Fitting a nanobody to coenzyme PQQ synthesis protein D

A phenylalanine on a helix marks the binding site on coenzyme PQQ synthesis protein D from Bacillota, with nonpolar side chains around it and acidic ones on either side along the helix. Here a nanobody against this site is altered a few substitutions at a time. Binding has not been measured, and all structures and effects described are computed predictions.

Target sequence: MKRNTDFMLRDIAGEVILVPTGAATQQFNGMITLNEVAAFIWKNLDESKSKEALVDKIMDEFEVDEETARTDVEGFVGALYEHGLVLDE

Starting nanobody: QVQLVESGGGLVQAGGSLRLSCAASGRVSSIIAMGWYRQAPGKQRELVAAITLFRGTNYGDFVKGRFTISRGNAKNTVYLQMNSLSVEDTAVYYCAATSNLALLNGRASEEDYDYWGQGTQVTVSS

Predicted structure:
């Protein structure tokens, strides 16, 4: 899995935002604001070779139990694939 | 497709408590937010509470600490614990869910929710 490079990460006024560029602007007319954990996932997505590796990183960085981390990583990555923000290698 | 089924509504005396449940089924793996809206007769539907990935929560201003949204085992069920109920809380309560990424920041409106339940009636008597 890898990030679609048509989405750029910006930190604006203390908010972490994904800004669509290029072809992505045809599907998205606005910015996507990420909460703290979602932003962490995005930043670590390319270097992580699996959802399991992301779960491990989240549990190391945040106070979250394994069941919540596994469930919510699956949900978030699933939504990213559905909307084209994450692609297969 | 996601289906949402509410339960736990009913009649309760003012000052009482009630716990609503919403169970999601179908393709639930991409759900990123679930929440509760309510609509009283003649009024617009309004946010009660929402819960997003990693337990981010947002409440309507009228809640004032009286209601608590929570998630059960896995992300397929959400609960709304309603305490200190008053007659103004009488409404149909709707469960909603979405995979829309705009809801991650808690700023999205009700139009960003993709899936809705049939609603459950809550009636608070004086």
């Amino acid at each position: 899995m890898k990030r679609n490079t048509d989405f750029m990460l910006r930190d604006i006024a203390g908010e972490v935002i994904l800004v669509p560029t290029g072809a992505a602007t045809q599907q998205f007319n606005g910015m996507i604001t990420l909460n703290e954990v979602a932003a962490f996932i995005w930043k670590n997505l390319d270097e992580s070779k699996s959802k399991e590796a992301l779960v491990d990183k989240i549990m190391d960085e945040f106070e979250v139990d394994e069941e919540t981390a596994r469930t919510d990583v699956e949900g978030f990555v699933g939504a990213l694939y559905e909307h084209g923000l994450v692609l297969d290698e | 497709q996601v289906q949402l089924v509410e339960s736990g509504g009913g009649l309760v005396q003012a000052g009482g408590s009630l716990r609503l449940s919403c169970a999601a089924s179908g393709r639930v793996s991409s759900i990123i937010a679930m929440g509760w809206y309510r609509q009283a007769p003649g009024k617009q539907r309004e946010l009660v509470a929402a819960i997003t990935l990693f337990r981010g929560t947002n409440y309507g201003d009228f809640v004032k600490g009286r209601f608590t949204i929570s998630r059960g085992n896995a992300k397929n069920t959400v609960y709304l614990q309603m305490n200190s109920l008053s007659v103004e809380d009488t409404a149909v309560y709707y469960c909603a869910a979405t995979s829309n990424l705009a809801l991650l920041n808690g700023r999205a409106s009700e139009e960003d929710y993709d899936y809705w339940g049939q609603g459950t009636q809550v009636t608070v008597s004086s």

Numbering is sequential along each chain and follows no antibody scheme. The phenylalanine is target Phe76, met by Leu53 from the nanobody's CDR2 loop and by Leu101 and Leu104 from CDR3. Binder Phe54 lies against target Val37, Ile41 and Asp72, while Ser30 in CDR1 reaches target Ala79 and Glu82. Every substitution is in the binder, and each variant is built on and compared with the reference, the best design so far.

The first variant changes serine 30 to valine, isoleucine 32 to leucine and phenylalanine 54 to tyrosine. By the model's reckoning, it is a weaker binder than the starting reference. It cannot be placed reliably on the target, so explanations are tentative: valine lacks the hydroxyl that bonded to target Glu82, and tyrosine adds one where the ring met nonpolar side chains.

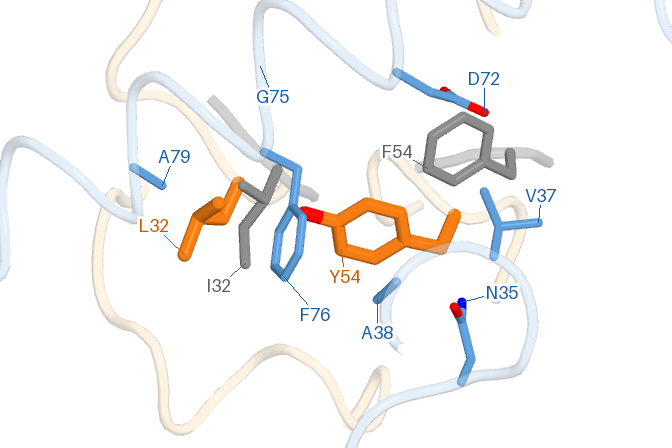
Phenylalanine 54 to tyrosine and isoleucine 32 to leucine near target Val37, Asp72 and Ala79, with old side chains gray, new ones orange and target residues blue. Each close-up shows one of several predicted models, with close polar atoms joined by dashes; the description keeps to bonds found in a majority of the models.

Carrying phenylalanine 54 to glutamate, arginine 55 to tyrosine and leucine 101 to lysine, the binder forms a weaker predicted interaction than the reference does. No dependable complex emerges. Phe54 and Leu101 both occupied largely nonpolar surroundings, where burying a charge is probably costly, and the hydrogen bond from Arg55 to target Thr68 may also be lost.

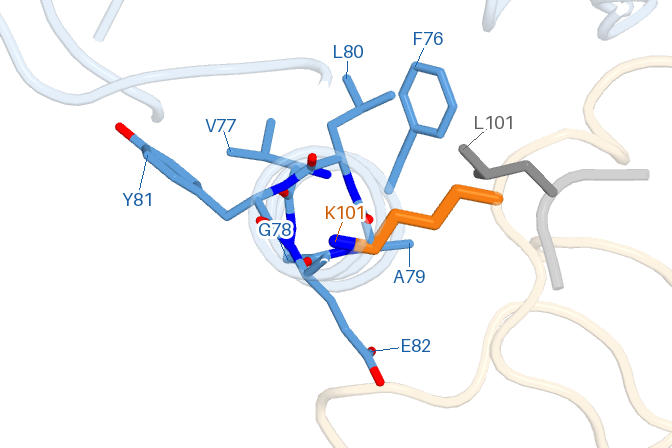
Leucine 101 to lysine, laid onto the earlier design's pose beside target Phe76, Ala79 and Leu80.

With isoleucine 32 to proline, arginine 55 to glutamate and leucine 104 to tyrosine, there is reason to expect weaker binding. The variant's position is uncertain. Proline could distort CDR1, glutamate brings negative charge toward an acidic stretch of the target, and tyrosine may be awkward where Leu104 rested on target Phe76.

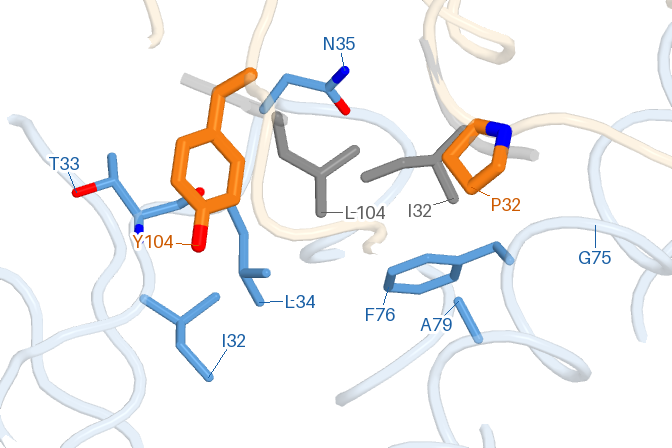
Leucine 104 to tyrosine and isoleucine 32 to proline, overlaid on the earlier pose near target Leu34, Phe76 and Ala79.

The variant with threonine 52 to tyrosine, leucine 53 to phenylalanine and leucine 104 to valine is, by the model's reckoning, a weaker binder. Larger rings might crowd CDR2 against target Asn35 and Asp72, while valine might fall short of target Phe76. Without a trustworthy bound structure, these possibilities cannot be separated.

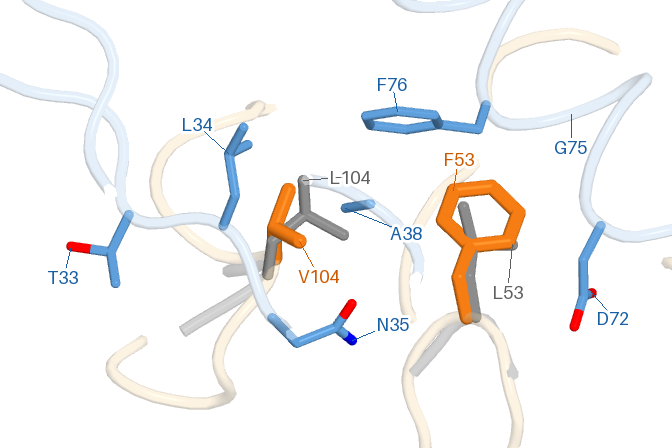
Leucine 53 to phenylalanine and leucine 104 to valine, with target Asn35, Asp72 and Phe76.

Carrying serine 30 to threonine and, in CDR3, serine 99 to valine, the binder forms a modelled interaction that roughly matches the reference's. The old hydrogen bonds to target Glu82 and His83 give way to glancing contacts. Perhaps in compensation, binder Arg27 forms a salt bridge with Glu82 and binder Phe54 reaches target Val73. The reference stays.

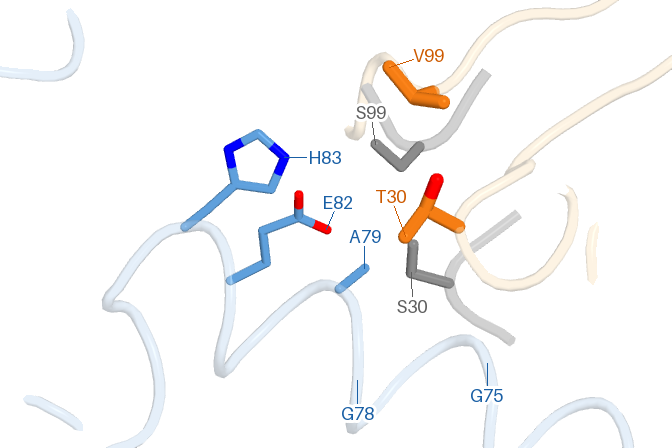
Serine 30 to threonine and serine 99 to valine, with target Ala79, Glu82 and His83.

Serine 99 to asparagine with asparagine 105 to aspartate can be expected to leave binding about the same. Asn99 keeps the backbone hydrogen bond to target His83 and adds a bond to target Glu82, while Asp105 rests on target Thr33 as before. An exposed hydrogen bond often gains little because it replaces bonds to water. Neither substitution is kept.

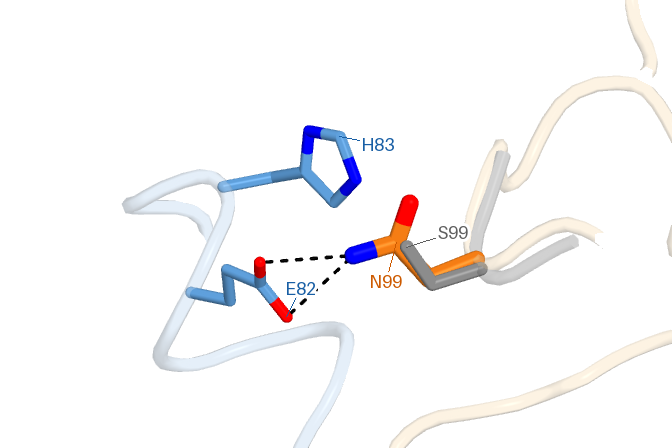
Serine 99 to asparagine beside target Glu82 and His83.

Combining leucine 53 to serine, phenylalanine 54 to isoleucine and leucine 101 to isoleucine gives what the model reckons a weaker binder. No convincing arrangement is found. The original residues covered target Phe76 and its nonpolar neighbours, so shrinking or rebranching them plausibly leaves gaps.

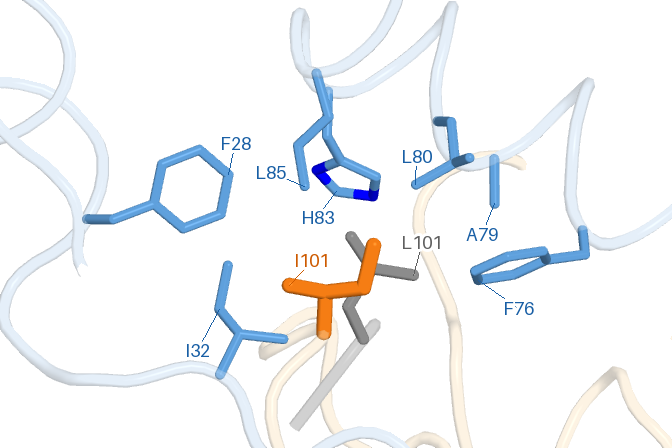
Leucine 101 to isoleucine among target Ile32, Phe76, Leu80 and Leu85.

Carrying serine 30 to threonine and serine 99 to arginine, the binder forms a stronger predicted interaction and becomes the reference. Thr30 gives up serine's hydrogen bond but lies along target Gly78, Ala79 and Glu82. Arg99 only brushes target Glu82 and His83, without the former backbone bond. Binder Arg27 again pairs with Glu82, and Phe54 again meets target Val73. The earlier Thr30 variant differs only in having Val99, so arginine makes the difference between them, possibly through attraction to the acidic surface.

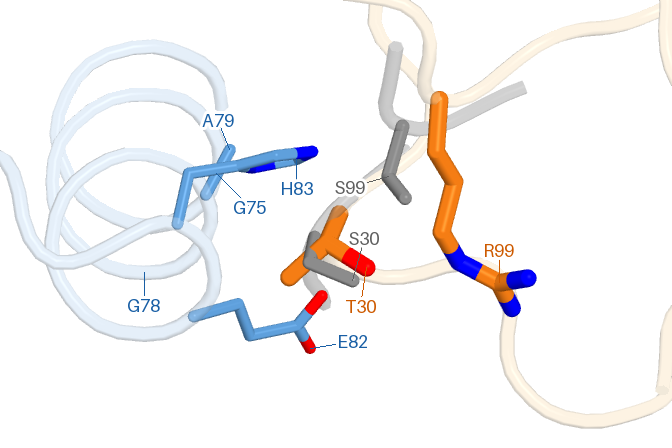
Serine 30 to threonine and serine 99 to arginine, with target Gly78, Ala79, Glu82 and His83.

For isoleucine 32 to threonine, leucine 53 to tyrosine and leucine 104 to phenylalanine, the expectation is weaker binding. Binder Thr32 remains marginal, Tyr53 adds a hydrogen bond to the backbone of target Gly75, and Phe104 trades target Ala38 for target Ile32 and Leu80. However, binder Arg55 leaves target Thr68 and Thr30 leaves target Gly78. The larger rings may win local contacts by unseating other parts of the interface.

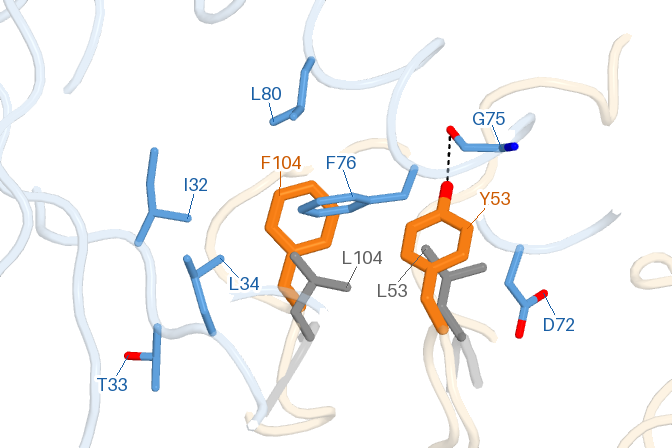
Leucine 104 to phenylalanine and leucine 53 to tyrosine, with target Leu34, Gly75, Phe76 and Leu80.

By the model's reckoning, the variant with isoleucine 32 to valine and asparagine 105 to aspartate is about as good a binder as the reference. Val32 still grazes target Ala79, and Asp105 still lies on target Thr33, consistent with their modest changes in shape. The reference is retained.

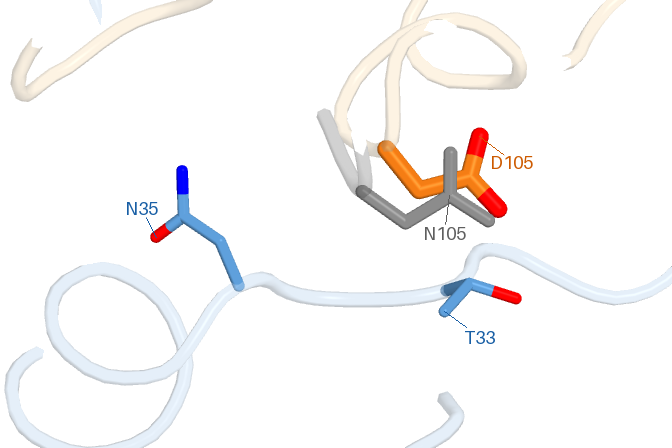
Asparagine 105 to aspartate beside target Thr33 and Asn35.

Carrying serine 29 to aspartate, threonine 30 to serine and arginine 99 to serine, the binder forms a far weaker computed interaction. Its placement is unresolved. The variant undoes both adopted substitutions and adds negative charge in CDR1, where Ser29 skimmed target Gly75, so repulsion from the acidic helix may compound the loss.

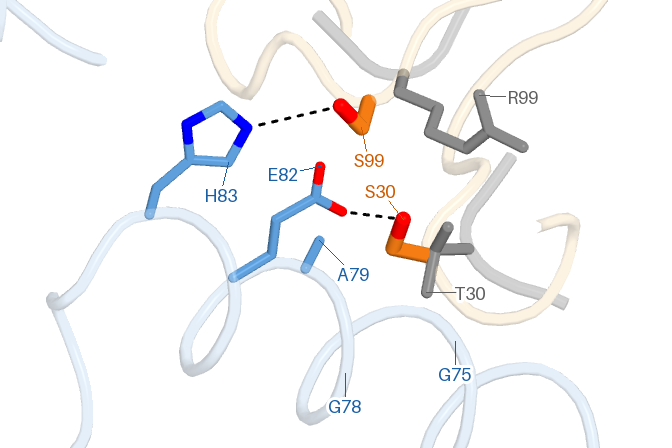
Threonine 30 to serine and arginine 99 to serine near target Ala79, Glu82 and His83.

When serine 29 to aspartate and threonine 30 to serine come instead with asparagine 105 to aspartate, there is reason to expect weaker binding. Asp29 approaches target Glu74, a like charge. Ser30 hydrogen bonds to target Glu82 but no longer covers target Gly78, and added packing by binder Phe54 and Leu101 on target Phe76 does not compensate. The loss is smaller than in the preceding variant, suggesting that keeping Arg99 helps.

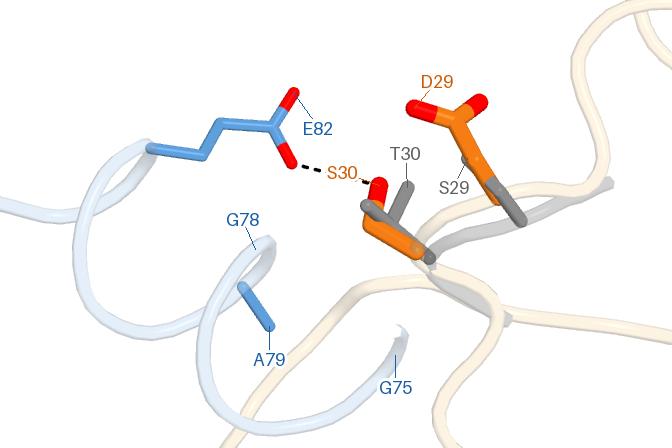
Threonine 30 to serine and serine 29 to aspartate, with target Gly75, Gly78, Ala79 and Glu82.

A CDR3 variant combines alanine 102 to aspartate, leucine 103 to glycine and asparagine 105 to aspartate. The model reckons it a stronger binder, and it becomes the reference. Asp102 makes light contact with target Met31 and Ile32, where alanine had no steady partner. Position 103 stays clear of the target, Asp105 stays on target Thr33, and binder Leu101 gains target Leu80. Glycine may let the loop settle more closely, although no substitution is isolated here.

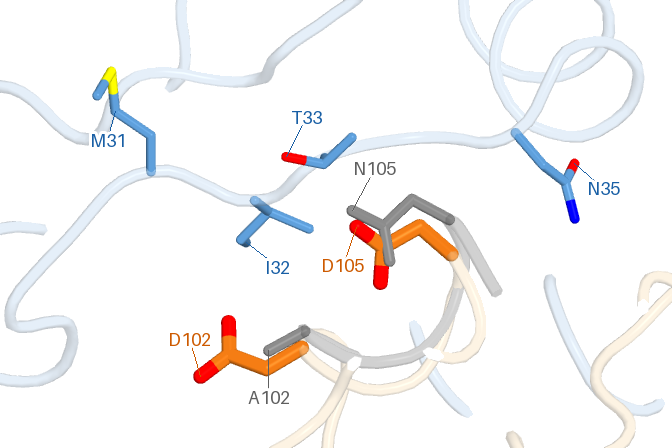
Asparagine 105 to aspartate and alanine 102 to aspartate, with target Met31, Ile32 and Thr33.

Carrying isoleucine 32 to valine, threonine 52 to alanine and glycine 56 to isoleucine, the binder forms a stronger predicted interaction, and all three pass into the reference. Val32 eases away from target Ala79 and Ala52 loses a faint contact with target Asn35, but Ile56 packs against Asn35 where glycine offered no side chain. Binder Thr30 gains packing on Ala79 and a hydrogen bond to target Glu82, and Phe54 gains target Phe76, though Leu101 loses target Leu80. The benefit may come from this redistribution of bulk as a whole.

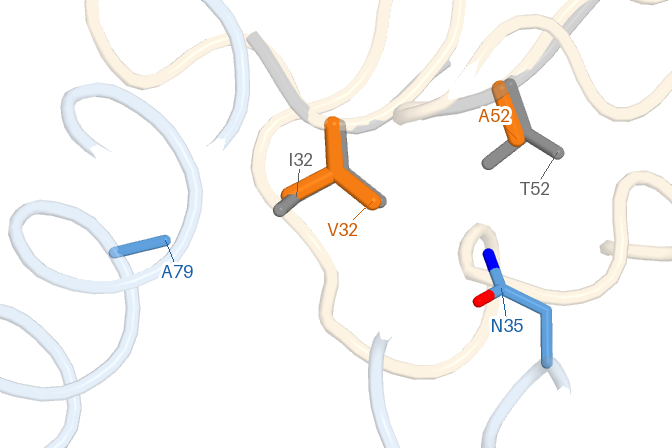
Isoleucine 32 to valine and threonine 52 to alanine, with target Asn35 and Ala79.

Arginine 27 to isoleucine with arginine 55 to methionine is expected to make binding neither clearly stronger nor clearly weaker. Ile27 loses the salt bridge to target Glu82, while Met55 keeps the packing on target Thr68 without the hydrogen bond. These polar links therefore appear dispensable in this setting. The reference is unchanged.

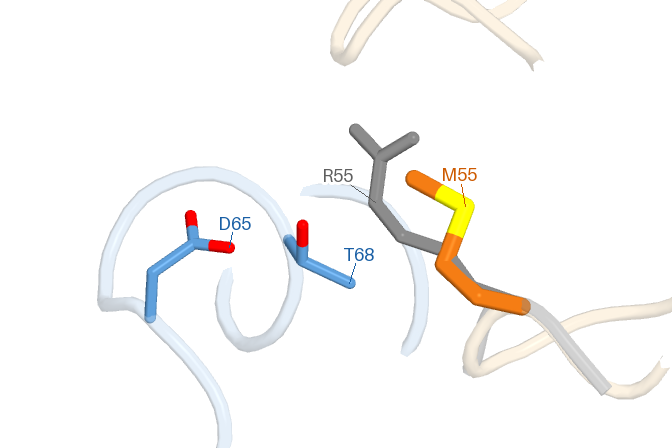
Arginine 55 to methionine beside target Asp65 and Thr68.

By the model's reckoning, the variant with aspartate 102 to valine and leucine 104 to glutamine is a weaker binder. Val102 touches the target as lightly as aspartate did. Gln104 leaves target Phe76 and forms new hydrogen bonds to target Thr33 and Asn35. Binder Leu53 loses its backbone bond to Asn35, and Phe54 and Asp105 lose packing, although Arg99 and Leu101 gain contacts. Polar bonds seem a poor exchange for leucine against the aromatic ring.

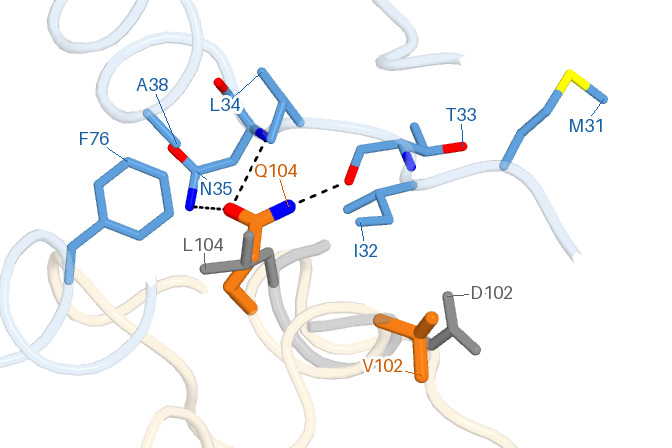
Leucine 104 to glutamine and aspartate 102 to valine, with target Met31, Thr33, Asn35 and Phe76.

Carrying serine 29 to aspartate, threonine 30 to serine and arginine 99 to serine, now on the current reference, the binder again forms a far weaker modelled interaction. Asp29 sits near target Glu74, Ser30 covers less of the helix, and Phe54 loses target Val73. The hydrogen bonds to target Glu82 and His83 survive, so unfavorable charge may explain more than the modest contact changes do.

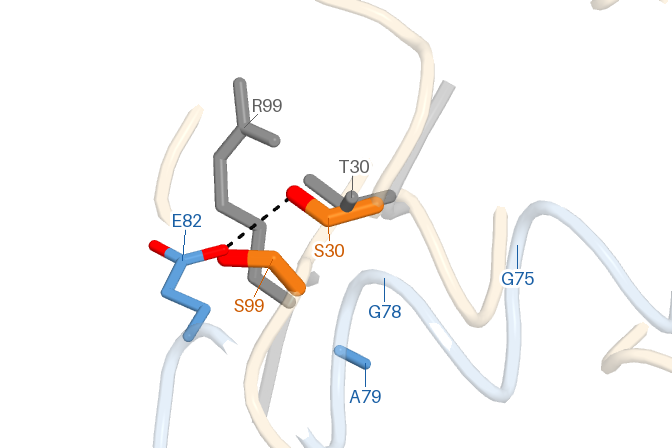
Threonine 30 to serine and arginine 99 to serine, with target Gly78, Ala79 and Glu82.

With threonine 30 to serine, arginine 99 to serine and arginine 107 to tyrosine, there is reason to expect far weaker binding. The serines preserve most local contacts, and neither residue at CDR3 position 107 steadily touches the target, although Phe54 loses target Val73 and Phe76. Contacts at the substituted positions do not explain so large a drop; removing two positive charges may contribute.

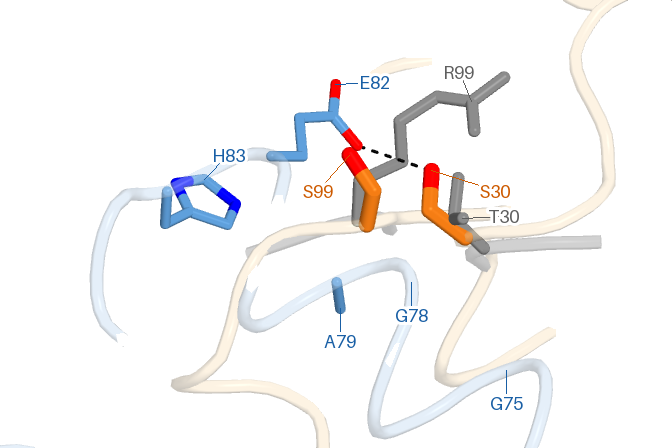
Threonine 30 to serine and arginine 99 to serine beside target Gly78, Glu82 and His83.

The best design overall thus carries Thr30, Val32, Ala52, Ile56, Arg99, Asp102, Gly103 and Asp105. It is predicted to bind far better than the start, with moderate confidence in the modelled interface.

Final nanobody: QVQLVESGGGLVQAGGSLRLSCAASGRVSTIVAMGWYRQAPGKQRELVAAIALFRITNYGDFVKGRFTISRGNAKNTVYLQMNSLSVEDTAVYYCAATRNLDGLDGRASEEDYDYWGQGTQVTVSS

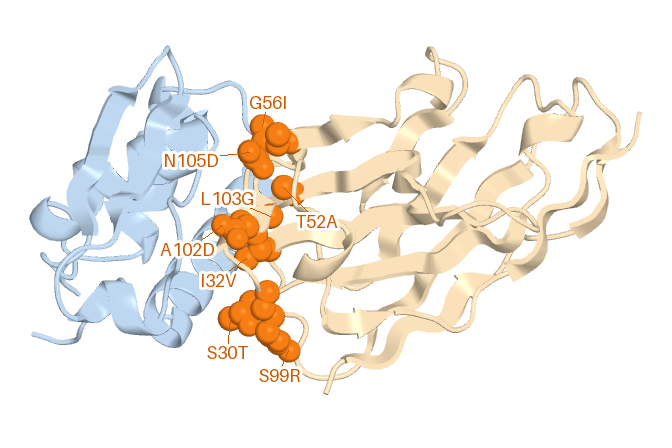
The whole final complex, with the target pale blue, the binder pale orange and side chains that differ from the start as orange spheres.

The predictions favor a binder that covers target Phe76 and its nonpolar surroundings with closely fitting hydrophobic side chains: leucines at 53 and 104 against the ring, phenylalanine at 54 reaching target Val37 and Ile41, and leucine at 101 against target Ile32, His83 and Leu85. Backbone hydrogen bonds to target Asn35, Asp72 and His83 surround this core, along with a salt bridge from framework Arg71 to Asp72. Near target Glu82, the predictions favor threonine at 30 together with arginine at 99, whereas the arginines at 27 and 55 appear replaceable. Binder Val32, Ala52 and Ile56 are favored as one group, and Asp102, Gly103 and Asp105 as another.

The changes to avoid, all judged in combination, are those that enlarge, shrink or add polarity to the core side chains, return positions 30 and 99 to serine, or put aspartate at 29. Charge appears to depend on location: the model accepts acidic residues beside the target loop from Met31 to Thr33, but prefers positive charge toward the acidic helix.